Tuning a nanobody against a nitroreductase

The starting design is a nanobody that sets all three CDR loops against a nitroreductase from the Terrabacteria group, mainly covering a patch of strands and an acidic loop.

Target sequence: MQEEVQHLAGEDFCYLTTTGRRSGKAHTIEIWFALNDTTLYLLSGGRDRADWVKNIHQQPAVQVRLGPTTYMGRARILARGTEDELARQIVFAKYAARSTDDLTEWSRASLAVAIDLLNEVK

Starting nanobody: EVQLVESGGGVVQPGGSLRLSCAASGFTLSNNEMYWYRQAAGIERELIASISRRGYPYYVDSVKGRFTISRDNSENTMYLQMNSLRAEDTGLYYCAKRRDKPPEIDLNDLNYFYWGQGTLVTVSS

Residues are numbered sequentially along each chain, not by an antibody scheme. In CDR1, E33 rests on target F13 and Y35 hydrogen-bonds to target E30. In CDR2, R53 and R54 form salt bridges with target D12 and E11, while Y56 and Y58 lie on the neighboring surface. CDR3 makes backbone hydrogen bonds to target E30 and W32, and its R98 pairs with the charge of E30.

All structures and outcomes here are computed rather than measured, with each effect drawn from a comparison of predicted interfaces. Each candidate is compared with the best design so far, called the parent sequence.

1. What does K101R do in CDR3? It is predicted to be neutral. The lysine only grazes target W32, whereas arginine forms a salt bridge with target D12 and leans on F13. These added contacts bring no evident advantage, and the swap is not kept.

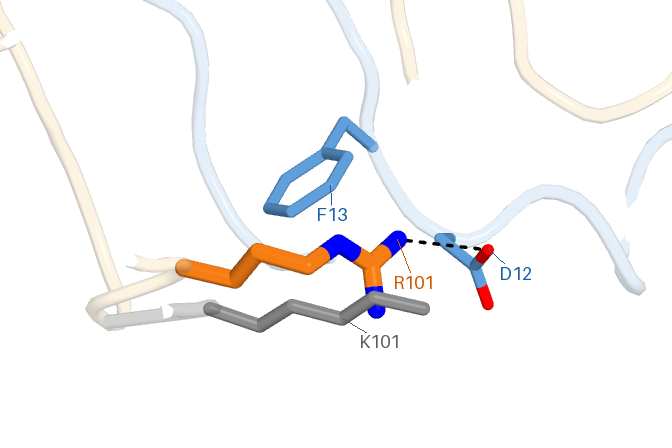
K101R beside target D12 and F13, with the old side chain in gray, the new one in orange and target residues in blue. Only one of the repeated predictions is pictured each time, with dashes for its possible hydrogen bonds; the text follows the consensus of the predictions, so the two can differ.

2. How does Y35R fare in CDR1? The calculation finds little difference, so the parent sequence stays. A salt bridge replaces the hydrogen bond to target E30, but binder E33 now sits near that same acid instead of target D12, which may offset any gain.

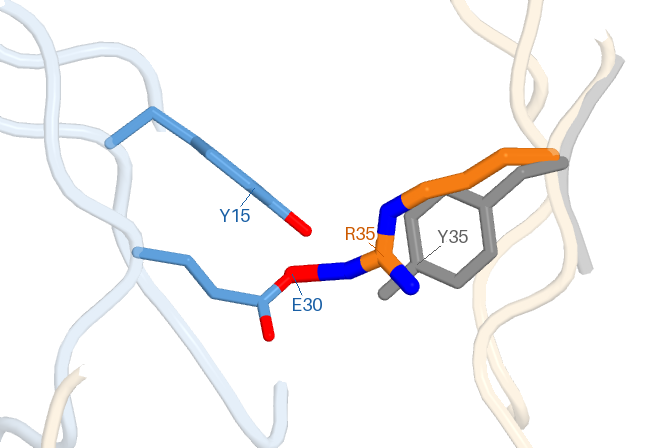
Y35R with target Y15 and E30.

3. What about P57A+K101G, in CDR2 and CDR3? This candidate is predicted to bind more tightly and becomes the parent sequence. Both positions only skim the target before and after, while binder E33 gains a hydrogen bond to target Y15 and approaches target E11. Greater backbone freedom may let the loops settle, though neither swap can be credited alone.

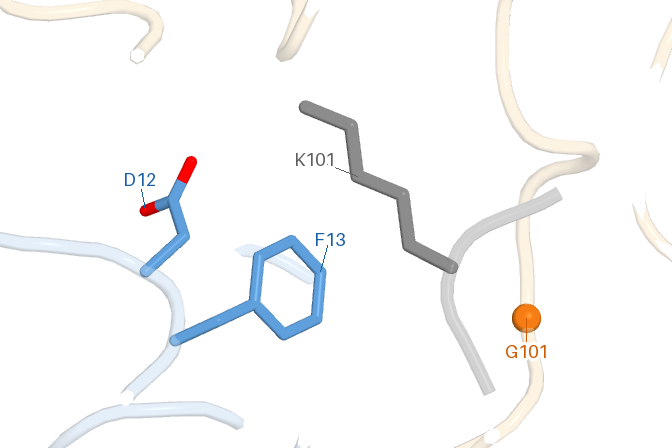
K101G with target D12 and F13.

4. What happens with Y35R+S52Q? The pair is disfavored by the calculation and dropped. R35 again pairs with target E30, while Q52 in CDR2 rests on target Y15 and gives up serine's hydrogen bond to target E11. Since Y35R alone is neutral in the earlier background, the glutamine is the likelier cause.

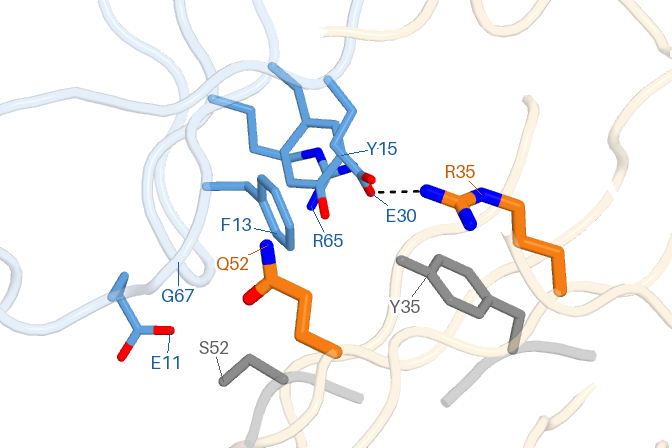
S52Q and Y35R amid target E11, F13, Y15 and E30.

5. Where does Y56F+L107D lead? It is predicted to bind more weakly. In CDR2, F56 keeps much of tyrosine's packing, including target L8, E11 and P68. In CDR3, D107 gains a backbone hydrogen bond to target T28 but loses leucine's contacts with target Y15 and E30. An acid plausibly suits the neighborhood of E30 poorly, although the swaps are not separated.

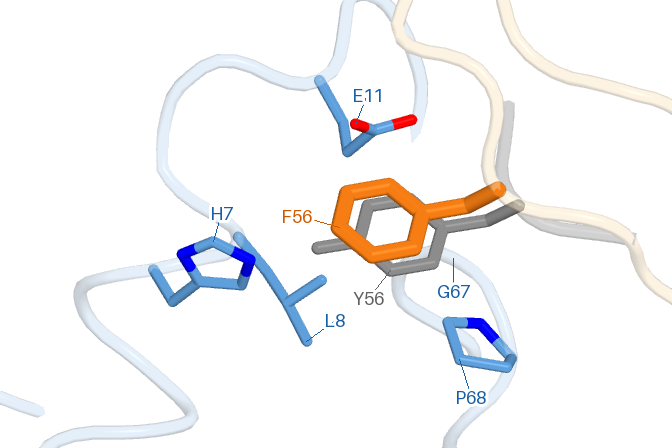
Y56F among target H7, L8, E11, G67 and P68.

6. How do the CDR2 swaps S52H+Y58D compare? They are predicted to be strongly deleterious. H52 still hydrogen-bonds to target E11, and D58 replaces tyrosine's packing against target R65 with a salt bridge. Binder E33 also comes off target F13. An exposed ion pair may be poor compensation for an aromatic face, or histidine may be too bulky for serine's place.

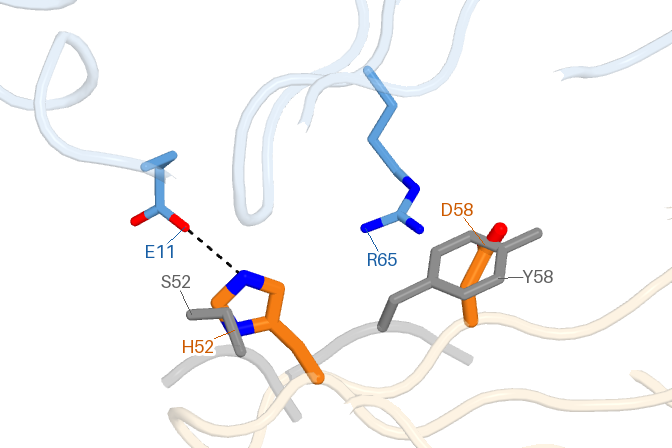
Y58D and S52H with target E11 and R65.

7. What comes of two asparagines, Y35N+I105N? Predicted binding is about the same, and neither is retained. N35 loses the hydrogen bond to target E30, while N105 in CDR3 loses its packing there but keeps the backbone bond. Binder P102 settles against target W32 and W106 as binder P103 loosens, a rearrangement that may compensate.

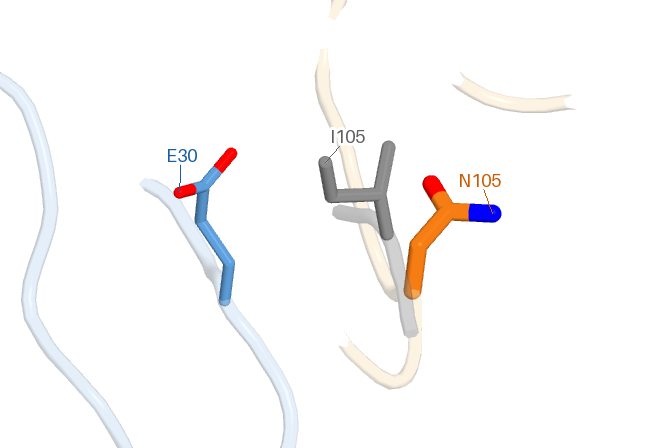
I105N next to target E30.

8. What is the effect of shorter side chains, R53S+E104D? The calculation strongly disfavors them. S53 loses the salt bridge to target D12, whereas D104 in CDR3 preserves glutamate's packing on target I31 and hydrogen bond to target W52. That points to the missing arginine, without clearing the aspartate.

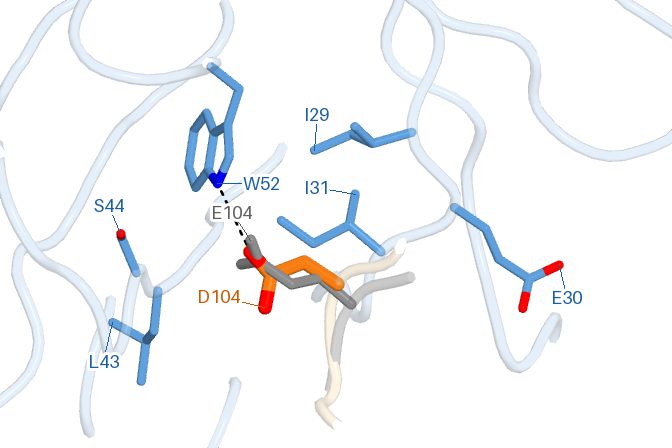
E104D with target I29, I31, S44 and W52.

9. And R53N+P102T? Weaker binding is predicted. N53 reaches target D12 with a hydrogen bond in place of the salt bridge, and binder S52 loses its bond to target E11. Position 102 in CDR3 only brushes target W32 either way. The acidic loop seems to prefer a positive partner at binder position 53, even with the target's own R98 nearby.

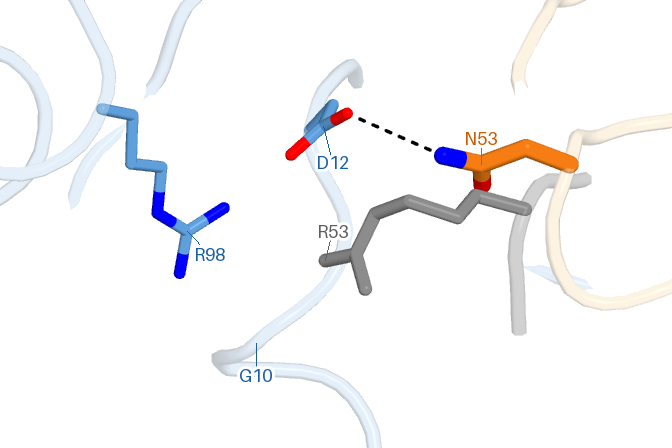
R53N with target G10, D12 and R98.

10. How does CDR3 respond to G101Y+E104H? The combination is predicted to be deleterious. Y101, like glycine, scarcely meets target W32. H104 lies against target I29, I31 and W52 but lacks glutamate's hydrogen bond to that tryptophan. Either the lost bond or the lost flexibility of glycine could be responsible.

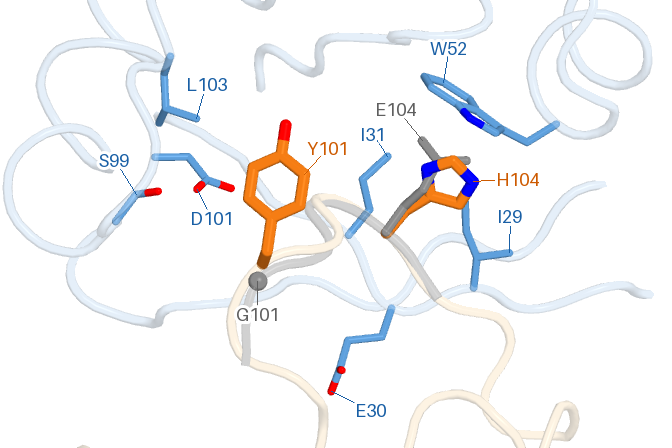
E104H and G101Y with target I29, I31, W52, S99, D101 and L103.

11. What does E33T change in CDR1? It is predicted to be beneficial and joins the parent sequence. Threonine keeps the contact with target F13 and removes a negative charge from beside target E11 and D12. Relief of that repulsion apparently outweighs losing the hydrogen bond to target Y15.

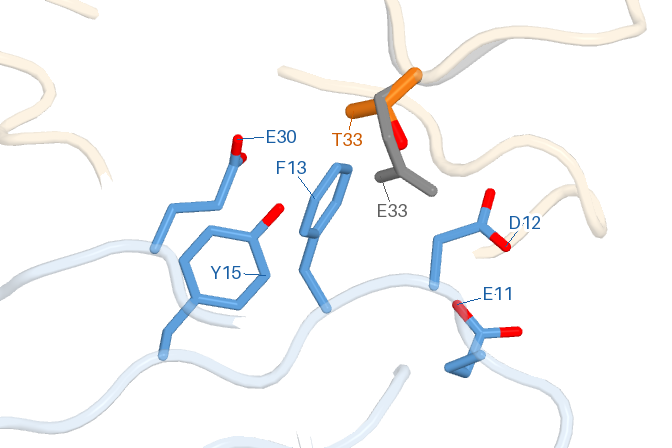
E33T with target E11, D12, F13 and Y15.

12. How does Y35W+R54M turn out? This candidate is predicted to bind much more weakly. W35 loses the hydrogen bond to target E30 and makes only glancing contact. M54 still rests on target G10 and E11, but without arginine's salt bridge to E11 or its hydrogen bond to the backbone of target H7. Position 35 tolerates other swaps, so suspicion falls on R54M, though tryptophan's bulk may contribute.

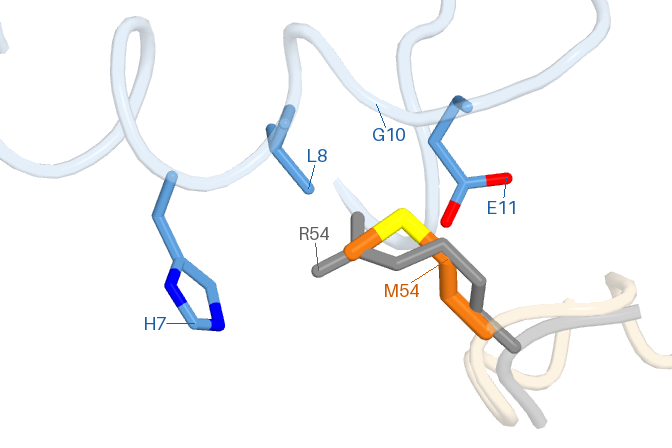
R54M beside target H7, L8, G10 and E11.

13. What follows from R98M in the binder's CDR3? It is strongly disfavored by the calculation. Methionine touches target E30, but both the salt bridge to that residue and the packing on target F13 disappear. As a lone swap, this is the clearest sign that an arginine's charge and reach matter on this surface.

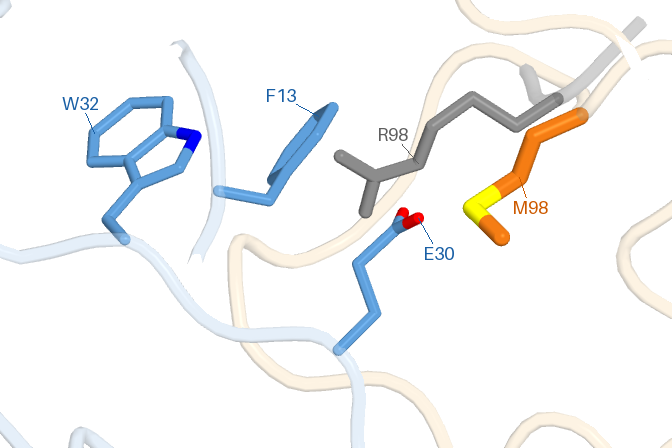
Binder swap R98M with target F13, E30 and W32.

14. What do the CDR3 swaps R99F+P102L bring? Tighter binding is predicted, and both enter the parent sequence. Position 99 has no stable target contact in either form, and position 102 still only grazes target W32. The contacts do not explain the gain, though a change in loop shape is possible.

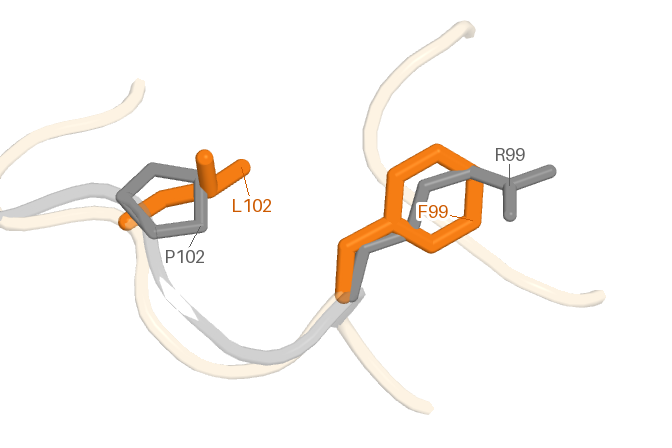
P102L and R99F, with no target residue close enough to be drawn.

15. How does L107H do? The swap is predicted to be deleterious. Histidine stays against target Y15 and adds packing and a backbone hydrogen bond with target T28, but leaves target E30. This echoes the shift seen with aspartate and suggests that T28 is no substitute for leucine's original seat.

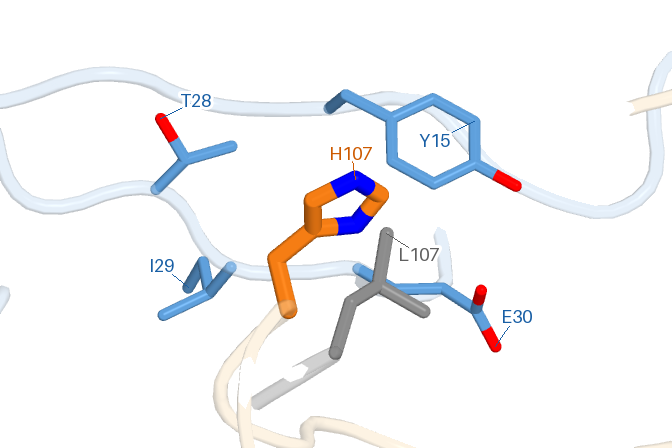
L107H with target Y15, T28, I29 and E30.

16. What results from E104L+L107R? Much weaker binding is predicted. L104 nestles against target I29, I31 and W52 but cannot make glutamate's hydrogen bond. R107 keeps the contacts with target Y15 and E30 while bringing a positive charge near target R65. Both the missing bond and the repulsion may count.

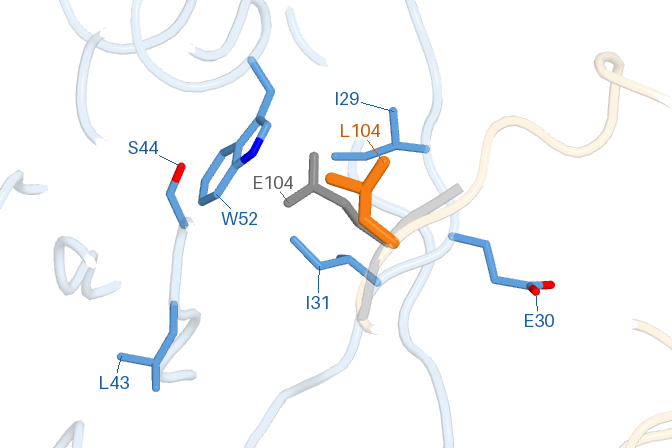
E104L with target I29, I31, L43 and W52.

The best design overall is candidate 14, which carries E33T+P57A+R99F+K101G+P102L. It is predicted to bind much more tightly than the starting nanobody, and its interface is modelled with confidence.

Final nanobody: EVQLVESGGGVVQPGGSLRLSCAASGFTLSNNTMYWYRQAAGIERELIASISRRGYAYYVDSVKGRFTISRDNSENTMYLQMNSLRAEDTGLYYCAKRFDGLPEIDLNDLNYFYWGQGTLVTVSS

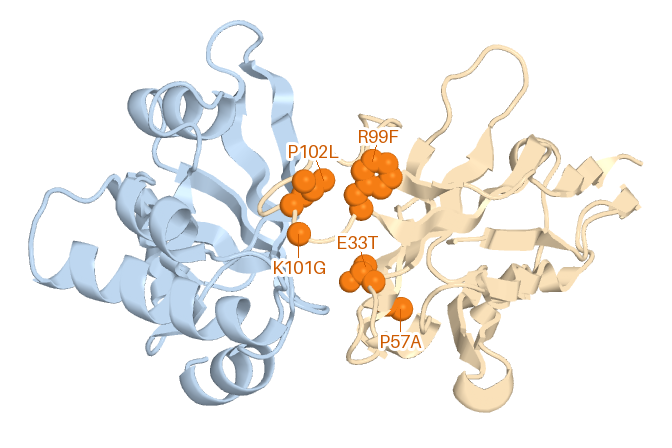
The whole final complex, with the target in pale blue, the binder in pale orange and side chains that differ from the start as orange spheres.

Against this target, the predictions favor arginines facing the acids: binder R98 at target E30 and, on the evidence of paired swaps, R53 at target D12 and R54 at target E11. At binder position 33, beside the acidic loop, they prefer a small uncharged threonine to glutamate. Adding a salt bridge at binder position 35, 58 or 101 brings no predicted gain in the candidates tried.

Around those charges, the calculation favors leucine at binder position 107, against target Y15 and E30. Paired swaps also suggest keeping a small hydrogen-bonding serine at binder position 52, an aromatic ring at 58 against target R65, and a glutamate at 104 that bonds to target W52. Binder P103 and I105 supply backbone hydrogen bonds, and the peripheral positions 57, 99, 101 and 102 offer room for predicted gains. The predictions argue against removing the interface arginines, placing like charges together, and trading the hydrogen bond at 104 for packing alone.